# Minibinder mutants against a DUF1788 domain-containing protein

The target is a DUF1788 domain-containing protein from Fusobacteriaceae.

Target sequence: MVKIMKDRFKELIKKIKSDEFYNNRGLANEVPFYIFDYNPKYELEIRDFVKNKLLPSLEDNERLKAVEIDIFELLLESMRNDNILDMAFEIEEKKGAKFLYEKLKKSFNTEIIMKYISQKTKEQNFLILTGVGKIFPIVRTHTILNNLQNIFDHTKVLLFFPGEYTSTDLRLFGFEDNNYYRAFKI

Starting binder sequence: MEKKSRLELSIVIESFIAAAPGLSEEDFELALPIIRANISQILDKFKKSLSSAEIKKILKEVVDDAVKRLKKMPGRGEEAAKRLKEIADDFLSQ

All structures and effects on binding described here are computed by a model, not measured.

## Helix contacts with charged and hydrophobic surfaces

What does Q41A, in the binder's second helix, do to binding?

Prediction: The mutant is predicted to bind more weakly. Binder Q41 forms hydrogen bonds with target R47 and K134, whereas alanine only grazes R47. Losing a polar group that can reach these basic residues probably explains the drop. The starting design remains the parent sequence.

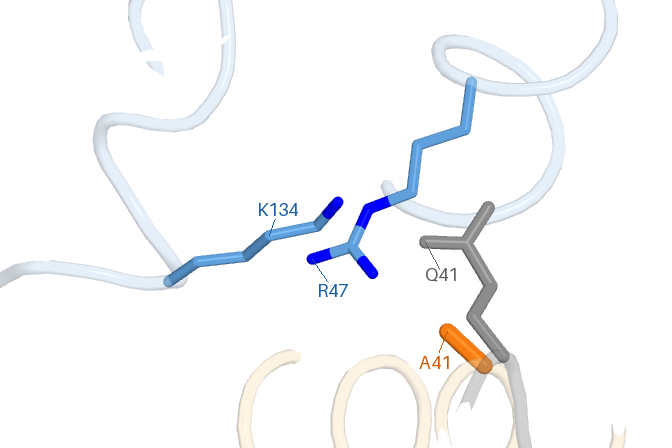
Q41A beside target R47 and K134, with the old side chain in gray, the new one in orange and target residues in blue. In every panel, a dashed line is a polar contact in that particular model; some don't hold up in repeat predictions, and the text doesn't count them.

How does A37Q, one turn earlier in the same helix, compare with the parent sequence?

Prediction: It is a far poorer predicted binder and is set aside. Glutamine lies against target E43 and L44, as alanine does, but contacts shift elsewhere. Despite some gains along the first helix, binder S15 loses its hydrogen bond to target Y101, and binder I34 loses touch with target E43. The larger side chain may fit badly here and alter how the whole binder sits.

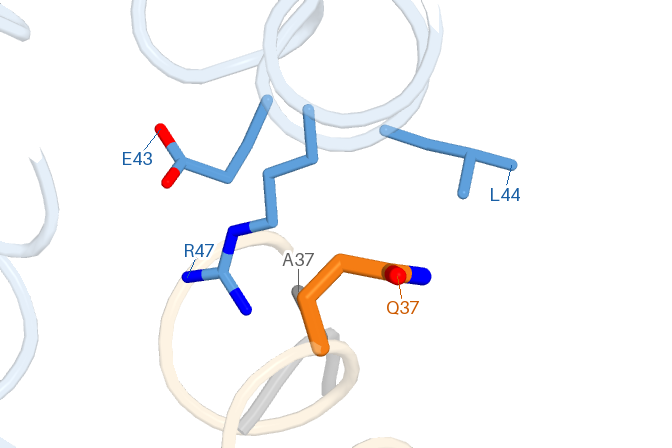
A37Q with target E43, L44 and R47.

What follows from L7Y+N38Y, which places a tyrosine in each of these two binder helices?

Prediction: The pair is expected to hurt badly and is not kept. In the parent sequence, L7 rests against target M79 and F89, while N38 hydrogen-bonds to target R47 and the backbone of G133. The mutant cannot be placed reliably on the target, so its contacts are unknown. Either bulky ring could crowd its site, but the two effects cannot be separated.

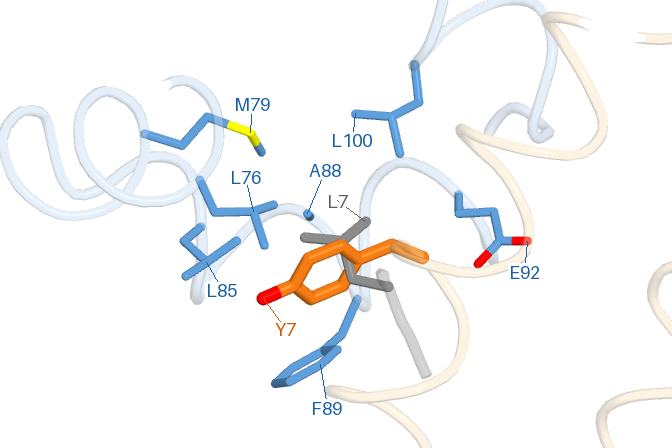
L7Y among target residues including M79, F89 and L100.

How does the charge reversal E8K, in the binder's first helix, fare?

Prediction: Expected binding is about the same, and the parent sequence stays. Lysine turns a like-charge pairing with target E73 into a salt bridge, and both side chains touch target F72 and L76. The shared nonpolar contact may matter more than the charge, since a salt bridge often does little more than repay the cost of displacing water.

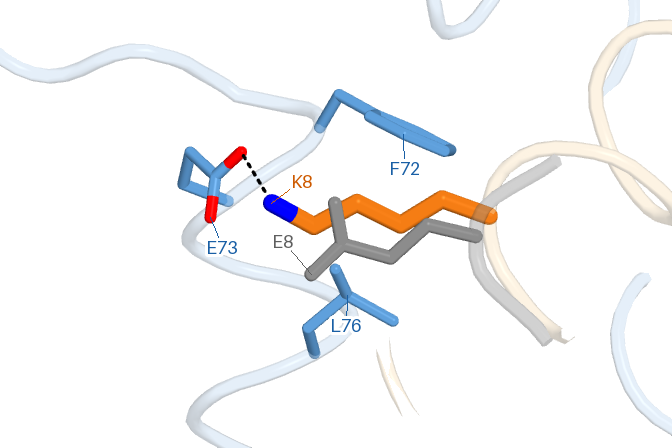
E8K with target F72, E73 and L76.

## Around target P40, F89 and F173

What is the effect of P33A, within the binder's second helix?

Prediction: This mutant is predicted to bind more tightly and becomes the parent sequence. Both residues meet target P40 and K41, so the local contacts do not explain the gain. Proline lacks the amide hydrogen used in helical hydrogen bonds, and replacing it may let the helix settle into a more favorable shape. Distant contacts also shift: binder R6 now reaches target E92, and binder L7 reaches target L100.

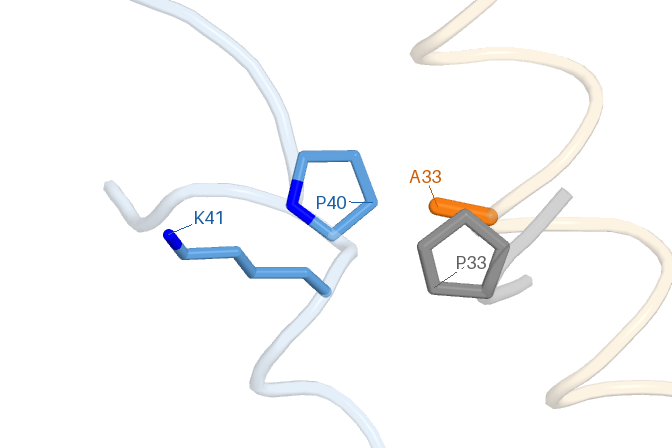
P33A next to target P40 and K41.

What happens with K4M+A19I, at opposite ends of the binder's first helix?

Prediction: Together the mutations are expected to help, and both are carried forward. Binder K4 touches target F89, while methionine also reaches L76 and L85. Binder A19 has no steady partner, but isoleucine nestles against target F136, P137 and F173. The added hydrophobic contact plausibly outweighs the polar links lost elsewhere, from binder D27 to target R171 and from binder Q41 to target K134. Neither mutation can be credited alone.

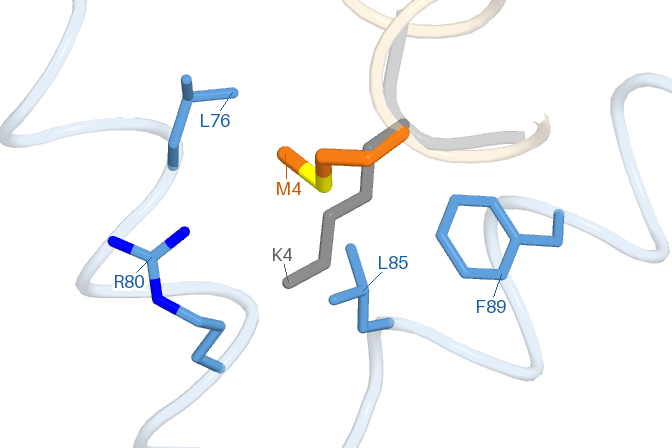
K4M with target L76, R80, L85 and F89.

Does L30W, in the binder's second helix, change the picture?

Prediction: The mutant is predicted to bind about as well as the parent sequence, which is retained. Leucine touches target P40 and F173. Tryptophan keeps P40, gives up F173, reaches N39, P162 and G163, and hydrogen-bonds to the P162 backbone. This wider footprint brings no evident benefit.

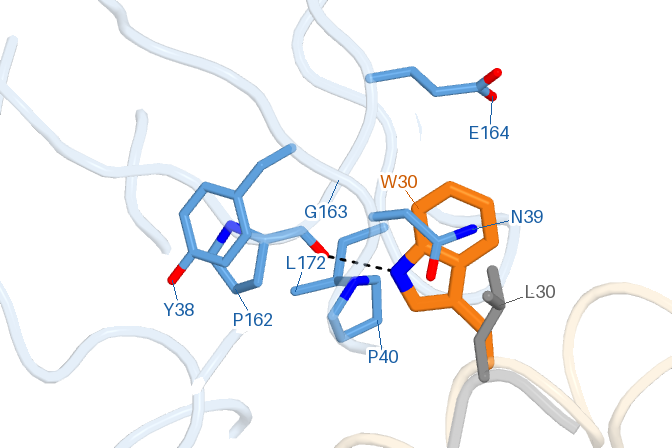
L30W among target residues including N39, P40, P162 and G163.

How does M4I, a branched side chain near the binder's N-terminus, compare?

Prediction: It is expected to neither help nor hurt, so M4 stays. Isoleucine retains the contact with target F89 but misses L76 and L85. Methionine's extra reach therefore seems dispensable. This hints that A19I contributes much of the earlier paired gain, though it does not prove it.

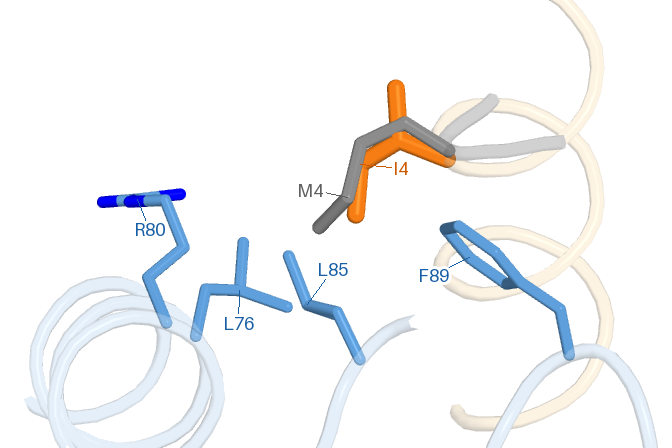
M4I with target L76, R80, L85 and F89.

What does I34Q do by putting a polar side chain on the contact face of the binder's second helix?

Prediction: It gives a better predicted binder, which becomes the parent sequence. Glutamine preserves isoleucine's contacts with target P40, G133 and F173, adds P162, and forms a hydrogen bond with E43. Binder I19 also gains target F175. The site appears to suit a side chain whose carbon stem covers nonpolar surface while its tip finds a polar partner.

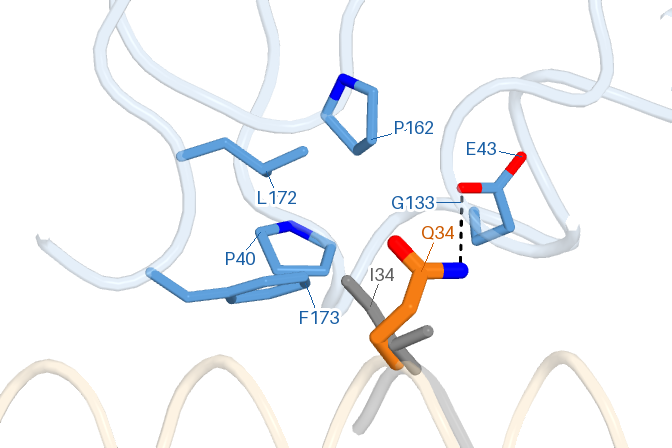
I34Q surrounded by target P40, E43, G133, P162, L172 and F173.

## Polar side chains along the second helix

What comes of D27S, which removes a charge early in the binder's second helix?

Prediction: Modelled binding hardly changes, and D27 is retained. Aspartate lies against target F173 and hydrogen-bonds to the backbone of G174. Serine does both and also bonds to the F173 backbone. Either small polar residue seems able to engage this target loop.

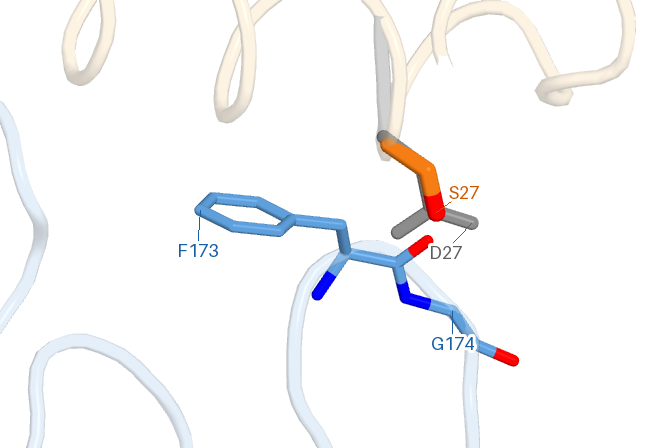
D27S beside target F173 and G174.

How does the binder respond to A33E, which adds a charge where the proline once sat?

Prediction: The mutant is a comparable predicted binder and is not adopted. Glutamate touches target P40 and K41, just as alanine does, with no salt bridge to the lysine. This fits the idea that the earlier gain comes from removing proline more than from any special property of alanine.

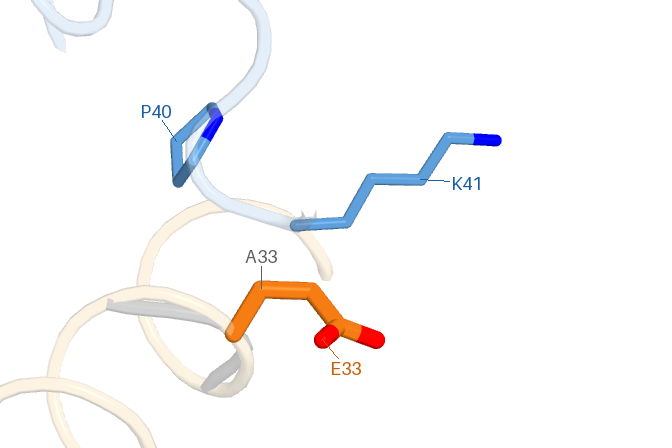
A33E next to target P40 and K41.

What about Q41D, a short acidic side chain farther along this binder helix?

Prediction: No appreciable change in binding is expected, so Q41 stays. In the current parent sequence, glutamine leans on target L44 and K134, while aspartate forms salt bridges with target R47 and K134. Taken with Q41A, this suggests that the position benefits from a side chain that engages the basic patch, whether charged or neutral, although alanine was tested in an earlier background.

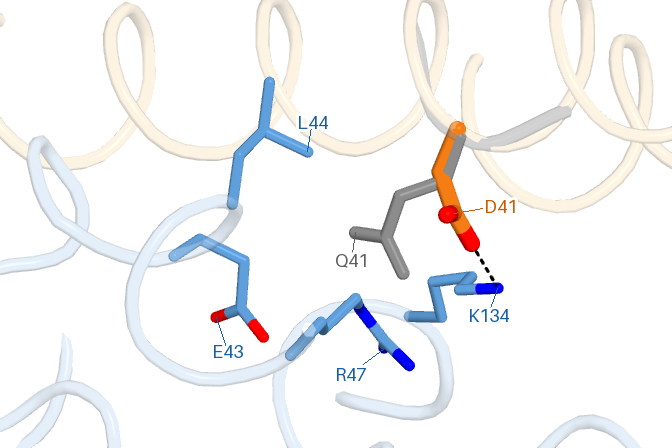
Q41D with target E43, L44, R47 and K134.

## The target's aromatic patches

How does I19Y, at the end of the binder's first helix, fare?

Prediction: It is predicted to bind about as tightly, and I19 is kept. Both residues contact target F136, P137, F173 and F175. The patch seems to accept either a branched or an aromatic side chain, with no extra reward for a ring.

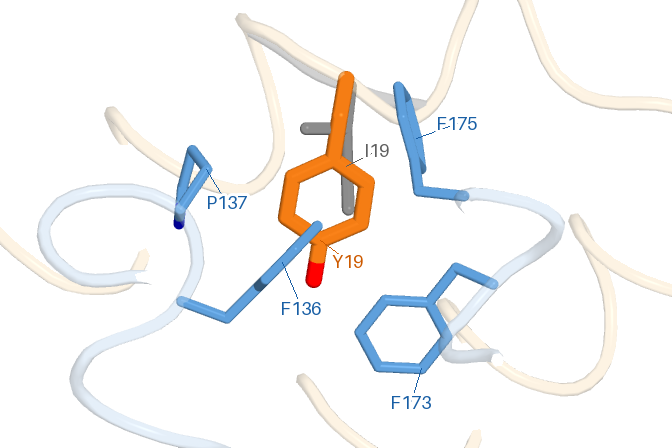
I19Y against target F136, P137, F173 and F175.

What is the result of R6L+I11V, both in the binder's first helix?

Prediction: The pair is expected to be roughly neutral, and neither mutation is carried forward. Leucine touches target E92, as arginine does. Valine keeps target F72 but exchanges L75 and L104 for Y101. Elsewhere, binder L7 loses target M79 and binder Q41 loses target K134. A smaller hydrophobic residue appears tolerable at position 11, though opposing effects of the two mutations could cancel.

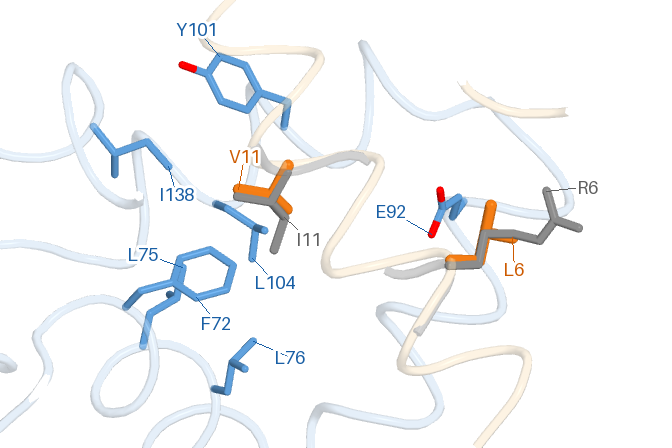
R6L+I11V with target residues including F72, L75, E92, Y101 and L104.

Does L30I+A31L, at adjacent positions in the binder's second helix, make a difference?

Prediction: Computed binding stays level, leaving the parent sequence in place. Binder position 30 still meets target P40 and F173, and position 31 still meets F173. Meanwhile, binder I19 loses F173 and binder D27 loses its hydrogen bond to target G174. The added bulk may simply redistribute contact around the same ring.

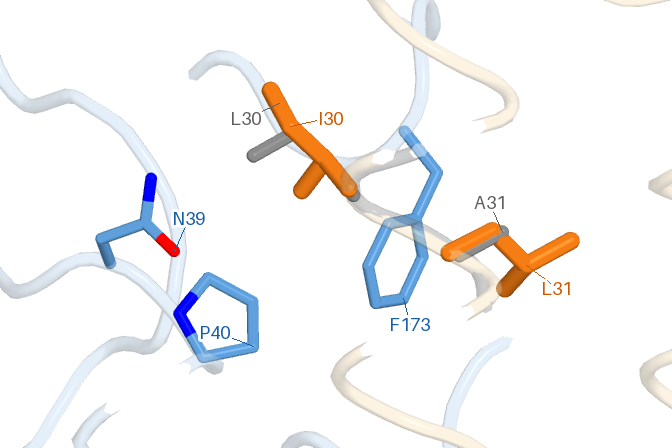
L30I+A31L near target N39, P40 and F173.

What does E14D do by shortening an acidic side chain in the binder's first helix?

Prediction: The mutant is predicted to bind much like the parent sequence, so E14 remains. Aspartate keeps target A97 and Y101 but no longer reaches K98, which binder R69 now touches. Binder L7 also loses target M79. Either the lost contacts matter little or R69 makes up for them.

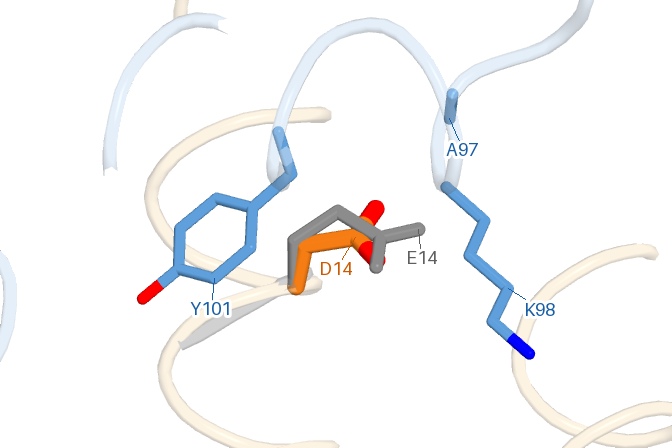
E14D with target A97, K98 and Y101.

How does A31V, in the binder's second helix, compare with the parent sequence?

Prediction: It is expected to make little difference and is not kept. Valine touches target F173, as alanine does, while binder I19 again loses that contact. As in the mutant carrying A31L, a larger residue here may compete with I19 for the same surface.

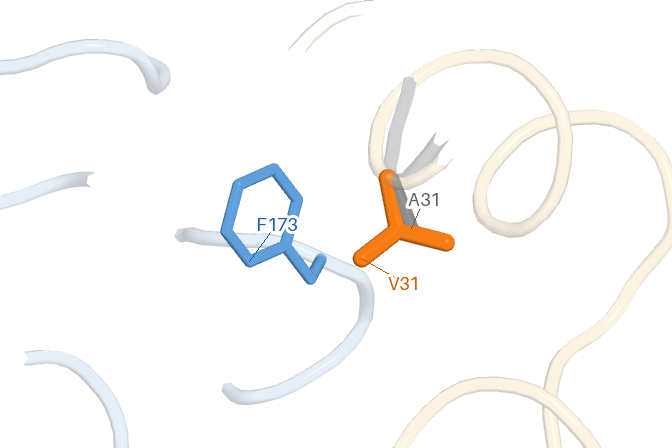
A31V beside target F173.

## The interface as a whole

The best design carries K4M+A19I+P33A+I34Q and is predicted to bind far more tightly than the starting design.

Final binder sequence: MEKMSRLELSIVIESFIAIAPGLSEEDFELALAQIRANISQILDKFKKSLSSAEIKKILKEVVDDAVKRLKKMPGRGEEAAKRLKEIADDFLSQ

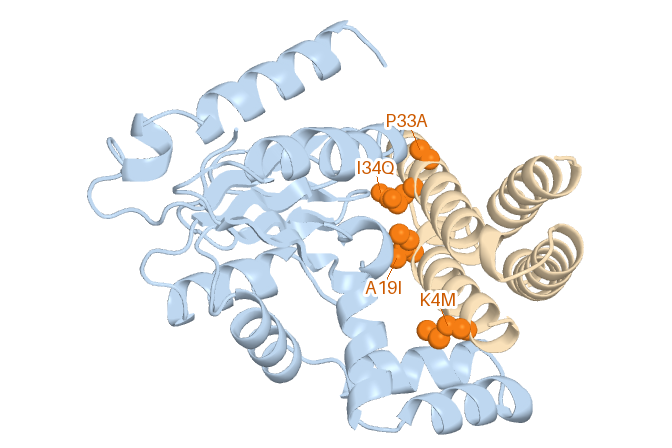
The final complex, with the target in pale blue, the binder in pale orange and the side chains that differ from the start as orange spheres.

On the binder's first helix, the predictions favor a hydrophobic stripe. M4, L7 and I11 cover the target surface formed by F72, L75, L76, M79, L85, F89, L100 and L104. At position 19, a sizeable side chain such as isoleucine or tyrosine covers target F136, P137, F173 and F175. Methionine and isoleucine serve about equally at position 4, and the gain from making positions 4 and 19 more hydrophobic is shown only for the pair.

On the second helix, they favor a helix-compatible residue such as alanine or glutamate at 33, glutamine at 34 to hydrogen-bond with target E43, and a small alanine at 37. Binder N38 bonds to the backbone of target G133, and either glutamine or aspartate at 41 engages the region around target K134.

The predictions argue against proline at binder position 33, the larger glutamine at 37, alanine at 41, and tyrosines at 7 and 38 together. They offer no clear reward for extra bulk at 30 or 31, or for new salt bridges at 8 or 41. Overall, they favor covering the target's unoccupied hydrophobic surface, keeping the helices regular and matching each side chain's size and polarity to its site.